# Tuning a minibinder against a NADAR domain

A leucine on a target loop is the residue to get your bearings from, because several side chains of the starting binder gather around it. The target is a bacterial NADAR domain-containing protein, and the binder is a helical minibinder of 85 residues.

Target sequence: MTKYLFFWGHEARPGAPVGKQCLSQWWEAPFTVDGRVYRTAEHFMMWGKALLFDDEDTAARVLAARTPGEAKALGRRVRGFVEQEWVARRLDIVVRGNLAKFGAHDDLRGFLLGTGDRVLVEASPLDRVWGIGLAADDERAADPASWLGLNLLGEALMEVRARLRPE

Starting binder: QPLSDTEREMAEYIAEIIQAIFPGVSPDLRARLARRALAFVRRVQRGEVSPDDDDDDDDDDDDDDEELDDEERALLRELLRDIFR

Computed backbone of the complex, before any changes:
Amino acid sequence: MTKYLFFWGHEARPGAPVGKQCLSQWWEAPFTVDGRVYRTAEHFMMWGKALLFDDEDTAARVLAARTPGEAKALGRRVRGFVEQEWVARRLDIVVRGNLAKFGAHDDLRGFLLGTGDRVLVEASPLDRVWGIGLAADDERAADPASWLGLNLLGEALMEVRARLRPE
Amino acid sequence: QPLSDTEREMAEYIAEIIQAIFPGVSPDLRARLARRALAFVRRVQRGEVSPDDDDDDDDDDDDDDEELDDEERALLRELLRDIFR
Repeated sequence: MTKYLFFWGHEARPGAPVGKQCLSQWWEAPFTVDGRVYRTAEHFMMWGKALLFDDEDTAARVLAARTPGEAKALGRRVRGFVEQEWVARRLDIVVRGNLAKFGAHDDLRGFLLGTGDRVLVEASPLDRVWGIGLAADDERAADPASWLGLNLLGEALMEVRARLRPE
Repeated sequence: QPLSDTEREMAEYIAEIIQAIFPGVSPDLRARLARRALAFVRRVQRGEVSPDDDDDDDDDDDDDDEELDDEERALLRELLRDIFR
């Protein structure tokens, strides 16, 4: 029987041990890629989106965004956006950001590796690209044929988990 | 019916998006936008509307106490696009 880990939401009590909230693109855990610091995986994704389309002004605004919500909003306004190109590159970009995020923080890496071989599922009722478009308590969530979304974040995190395992 | 843990998380996410894109709106307008956006998301989850429906506020359940004016409806449409797109 396939075992799932459903995650969505980035809120955790102060001082709580690292939990599945750390899988969120909105989790605050600064990491560095090529000498540049990103506050969340969302910031990295939106920065990568802006650079993919040579929108340097938006890329700079993303790096300065105070919250991942602001970074997301800026990403929606990237100039020169071509959907086919974004669709072709978005998963790789998210994998790169999460490799750096989970590689930079021993507690996050330990949590991710500790998920074993579970299928990681972003149970977002709002996101049909990165999540499945269903909440974790929806009876359809345990049946991939019934998902309303692609679960690309789950796919990215499982790729990151595999690449971070010791040999 | 009381909000589930998931509905509470949706409400918090929606509130964060509102703060990010409309930081200057009044607390009253923020609350009204959040309620309307959450109601729309529930309809999407039930299959009653598509998240791709363009600026269509075609719900006929206008029994909310506070109706949005035309400018506020435009803000709601922008918010819904950010939530789903």

All structures and outcomes here are computed rather than measured, so real binding may differ.

That leucine is target L126, contacted by binder M10, Y13, V41, I83 and F84. Binder helix 1 also lies against target W8 and W26, while helix 4 reaches target R76. Every mutation is on the binder, and each trial builds on the best design so far, called the reference.

## 1. M10->L and E16->R

In the M10->L, E16->R variant, predicted binding is weaker than in the reference. Both positions are in helix 1. Leucine keeps methionine's contacts with target W8, P125 and L126. Arginine replaces a like-charge encounter with target E11 by a salt bridge, stays against target W26 and adds target H10. That all sounds favorable, so the contacts don't explain the loss. Neither mutation is kept.

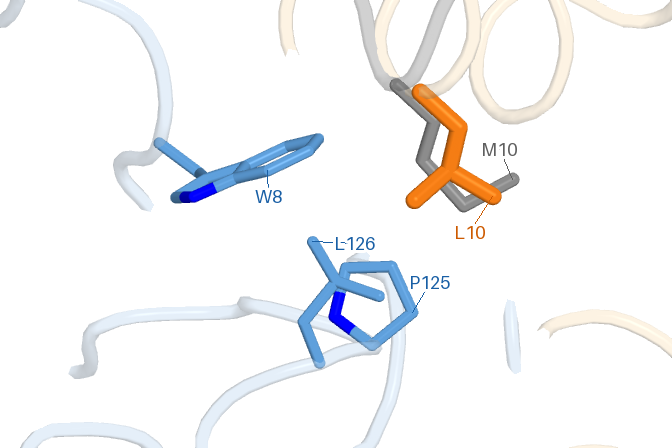
M10->L near target W8, P125 and L126, with the old side chain gray, the new one orange and target residues blue. Each close-up shows one of several predicted models, with close polar atoms joined by dashes; the description keeps to bonds found in a majority of the models.

## 2. M10->E, Q45->E and I83->F

Grafting M10->E, Q45->E and I83->F onto the reference loosens its predicted grip. Originally, binder M10 sits against target W8, P125 and L126, Q45 in helix 2 meets P125, and I83 in helix 4 meets L126. The variant cannot be placed reliably. Putting a charge into M10's hydrophobic surroundings is a plausible cause, though any of the three could contribute.

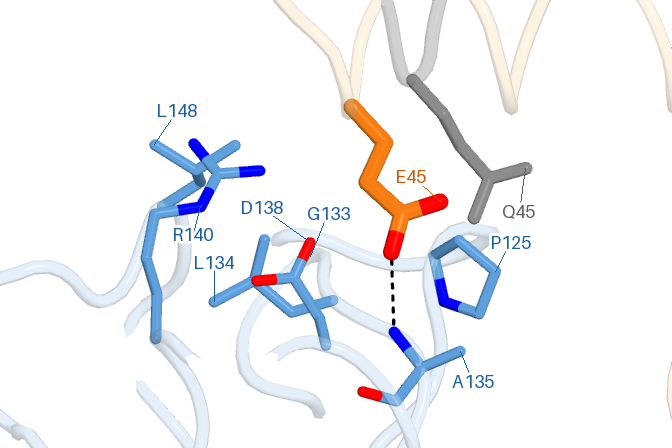
Q45->E with nearby target residues including P125, A135 and D138.

## 3. T6->M and P51->S

With T6->M and P51->S, the binder is predicted to bind less tightly. In helix 1, methionine simply takes over threonine's contact with target A135. Binder P51, in a loop, rests against target R128, whereas serine finds no consistent partner. Losing that packing, or proline's rigidity, may be the cost. The reference stays.

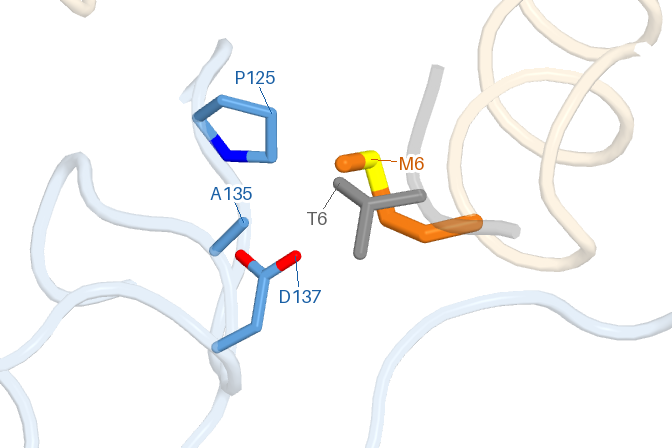
T6->M beside target P125, A135 and D137.

## 4. A20->L and F84->I

Honestly, the A20->L, F84->I mutant looks like a big step backward in the prediction. Binder A20 in helix 1 lies against target G69 and E70, and F84 in the binder's tail touches target L126. No dependable arrangement emerges for the variant. Leucine may be too bulky so close to the target helix, but this pair doesn't isolate it.

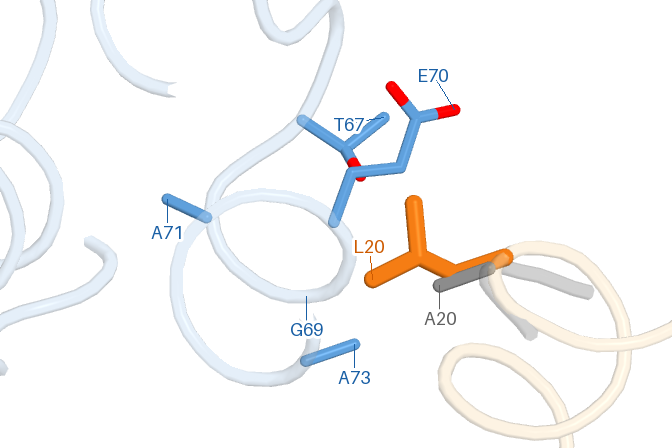
A20->L laid onto the earlier design's pose, near target G69, E70 and A73.

## 5. D82->E and I83->V

Once D82->E and I83->V are in, binding is expected to increase relative to the reference. In helix 4, aspartate already forms a salt bridge with target R76. The longer glutamate keeps it and adds a salt bridge and a backbone hydrogen bond to target K72. Valine preserves the contact with target L126.

The tail engages too: binder F84 gains a backbone hydrogen bond to target R76, and binder R85 pairs with target E42 and leans on K72, which binder I17 stops touching. This wider polar network probably helps. Both mutations carry forward.

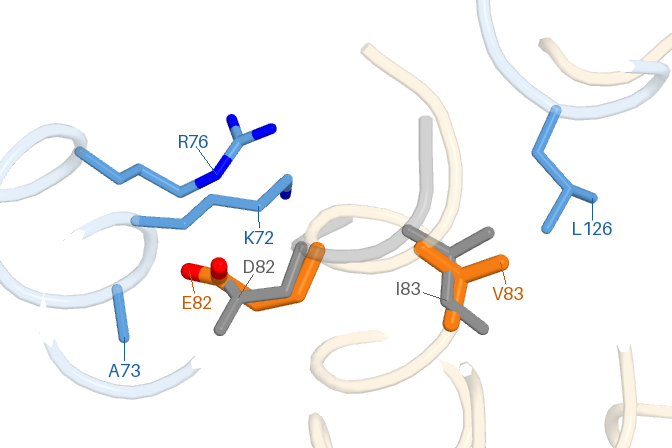
D82->E and I83->V with target K72, A73, R76 and L126.

## 6. E16->Y and F84->R

In the E16->Y, F84->R variant, modelled binding is far weaker than in the reference. Binder E16 lies on target W26 near E11, while binder F84 contacts target L126 and R76. The new contacts are too uncertain to read. A charged arginine may suit the target leucine poorly, and tyrosine's bulk could also matter. Both are dropped.

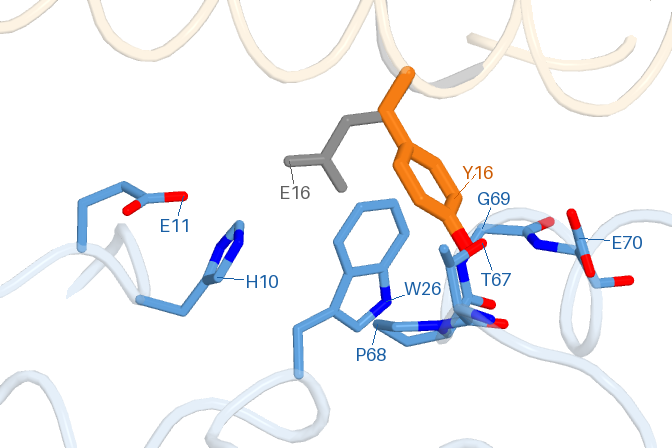
E16->Y laid onto the earlier design's pose, near target H10, E11 and W26.

## 7. Y13->L, P51->E and E82->V

Adding Y13->L, P51->E and E82->V greatly loosens the reference's predicted grip. The set removes an aromatic ring in helix 1 that spans target W26 and L126, the proline against target R128, and the carboxylate pairing with target K72 and R76. With no trustworthy binding geometry for the variant, these losses can't be weighed separately.

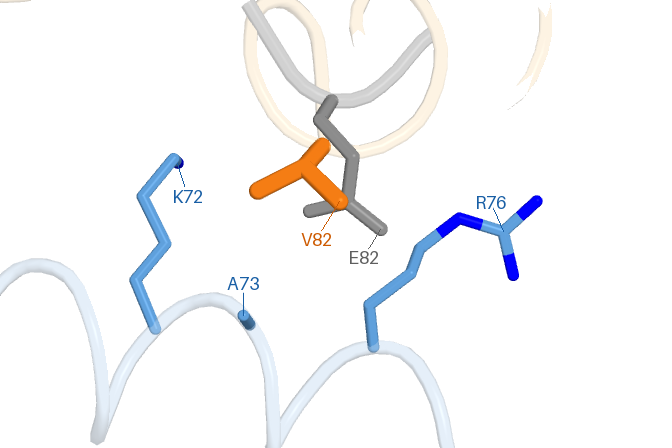
E82->V beside target K72, A73 and R76.

## 8. Q45->F and R81->D

The Q45->F, R81->D mutant looks like a large computed setback. In the reference, binder Q45 touches target P125, and R81 in helix 4 makes a backbone hydrogen bond to target R76. The variant's placement is unresolved. A backbone bond needs no particular side chain, so the charge reversal may act through the helix's shape, or phenylalanine may simply fit badly.

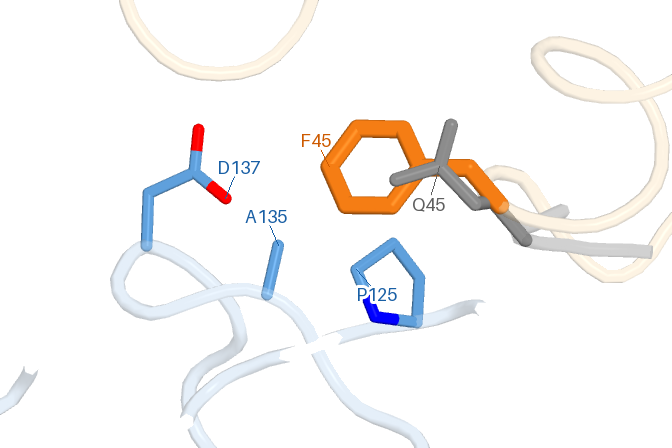
Q45->F beside target P125, A135 and D137.

## 9. E12->Q and F84->S

After E12->Q and F84->S, binding is expected to decrease. In helix 1, glutamine packs against target E11 without glutamate's charge repulsion, which ought to be benign. In the tail, serine only grazes target L126, and the backbone bond to target R76 disappears. A small polar residue at binder position 84 is the likelier culprit, though not a proven one. Neither is kept.

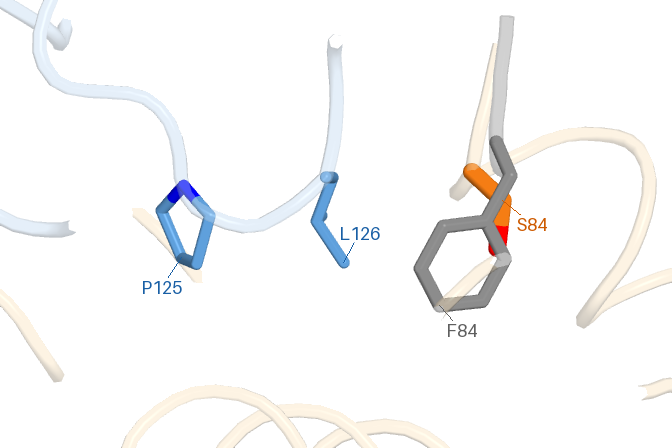
F84->S beside target P125 and L126.

## 10. E9->N, Y13->A and E82->D

Once E9->N, Y13->A and E82->D are combined, binding is expected to fall sharply. The original residues contact target W8, W26 with L126, and K72 with R76, respectively. The variant settles into no clear position. Stripping binder Y13 to a methyl group plausibly costs substantial packing, consistent with trial 7, although both trials also change position 82.

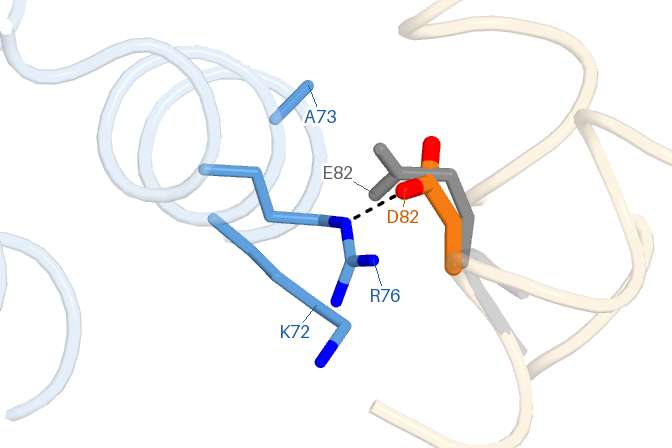
E82->D beside target K72, A73 and R76.

## 11. E9->Q, I17->M and R85->Q

In the E9->Q, I17->M, R85->Q variant, predicted binding is stronger than in the reference. Binder Q9 stays against target W8 and adds a hydrogen bond to its backbone; an amide can donate where a carboxylate cannot. Further along helix 1, flexible methionine keeps isoleucine's contact with target W26 and also reaches K72.

Binder R85 has salt bridges to target E42 and D127 and touches W130, but sits near the positive target K72. Glutamine gives those up, hydrogen-bonds to K72 and packs against target D127 and V129. Its backbone pairs with that of target R128 as well as L126. Relief of repulsion and better hydrogen bonding may both help. All three carry forward.

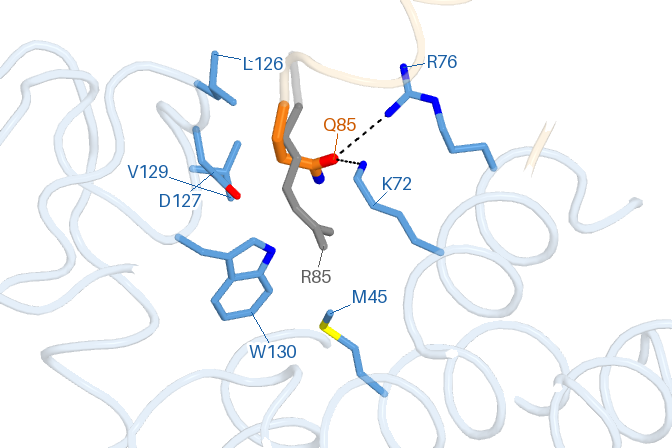
R85->Q among target residues including K72, L126, D127 and V129.

## 12. E82->S and F84->I

Grafting E82->S and F84->I onto the reference improves its predicted grip. Serine swaps the salt bridge with target R76 for a hydrogen bond, keeps the packing there and loses the backbone bond to target K72. Isoleucine only brushes target L126, while binder M10 regains contact with that leucine.

The contacts don't fully explain the gain, though repacking around L126 may contribute. Since F84->I is tolerated here, A20->L becomes the stronger suspect in trial 4, albeit on a different background. This variant becomes the reference.

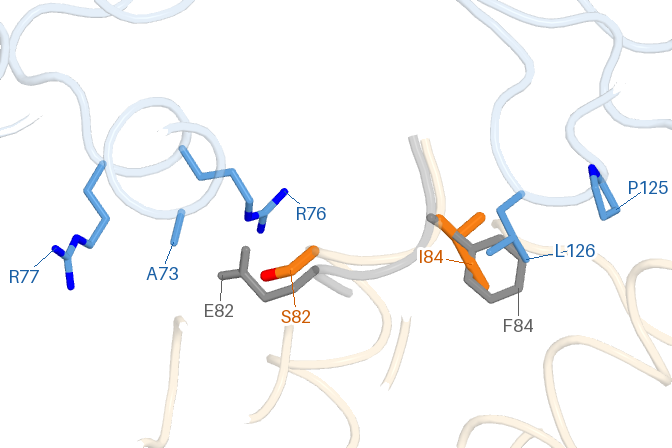
E82->S and F84->I with target A73, R76, R77, P125 and L126.

## 13. T6->A and A20->V

With T6->A and A20->V, the modelled binder holds less tightly. Alanine trades threonine's packing against target A135 for faint contact with it and W8. Valine still meets target G69 and E70, and binder Q45 gains a backbone hydrogen bond to target R140. Thinner packing at position 6 or a branched side chain at 20 could be responsible. Both are dropped.

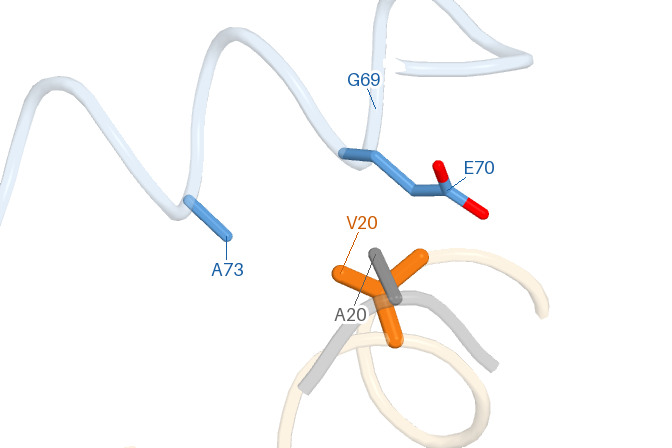
A20->V beside target G69, E70 and A73.

## 14. A39->E and D65->G

Honestly, the A39->E, D65->G mutant looks like a wash in the prediction. Binder position 39 is in helix 2 and 65 is in a loop, and neither consistently touches the target before or after. Binder S82 loses its packing against target R76 at no evident cost. The reference stays.

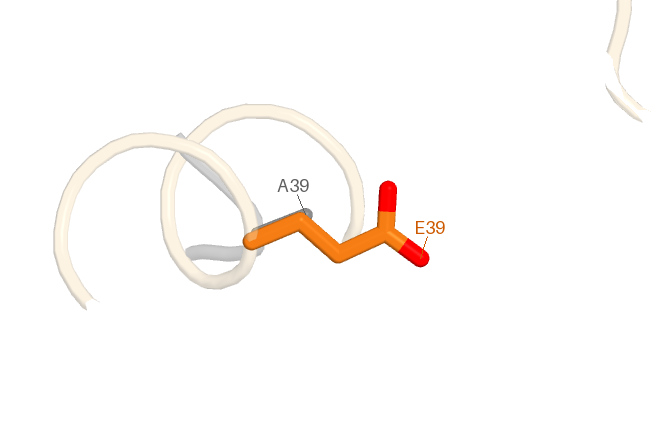
A39->E, with no target residue close enough to draw.

## 15. A39->E and D58->A

Once A39->E and D58->A are made, binding is expected to stay about level with the reference. Position 58 in helix 3, like 39, makes no lasting target contact with either side chain, which probably explains the indifference. Neither is adopted.

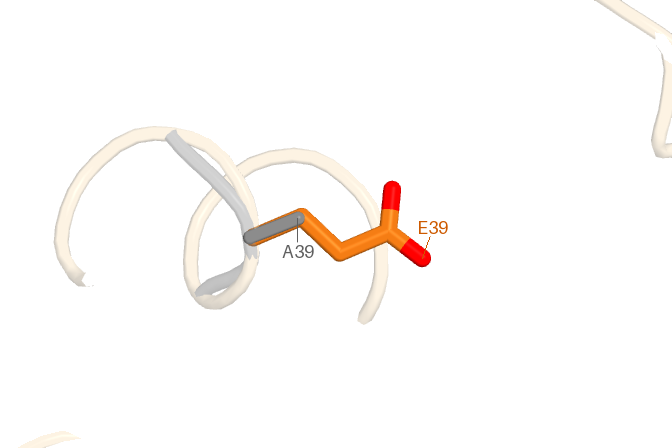
A39->E in this variant, with no target residue within drawing range.

## The best design and what this target wants

The best design comes from trial 12 and carries E9->Q, I17->M, D82->S, I83->V, F84->I and R85->Q. It is predicted to bind far better than the start, with a confidently modelled interface.

Final binder: QPLSDTERQMAEYIAEMIQAIFPGVSPDLRARLARRALAFVRRVQRGEVSPDDDDDDDDDDDDDDEELDDEERALLRELLRSVIQ

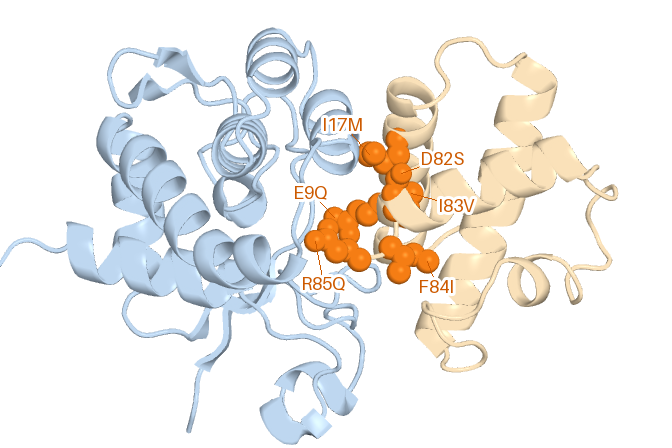
The final complex, with the target pale blue, the binder pale orange and side chains that differ from the start as orange spheres.

The predictions favor hydrophobic cover for target L126 from binder M10, Y13, V41 and V83, with Y13 and M17 also against target W26. Around that core, they favor neutral hydrogen-bonding residues: binder Q9 at target W8, S82 at target R76, and Q85 at target K72 and the L126 loop backbone. Keep a small alanine at binder position 20, along with T6 and P51.

They disfavor variants with bulk at binder position 20, a charge at 10, no aromatic ring at 13, or a polar or charged residue at 84. Extra salt bridges are no guarantee of better predicted binding, and mutations away from the interface make little difference. Because every trial combines mutations, treat each single-position preference as an inference.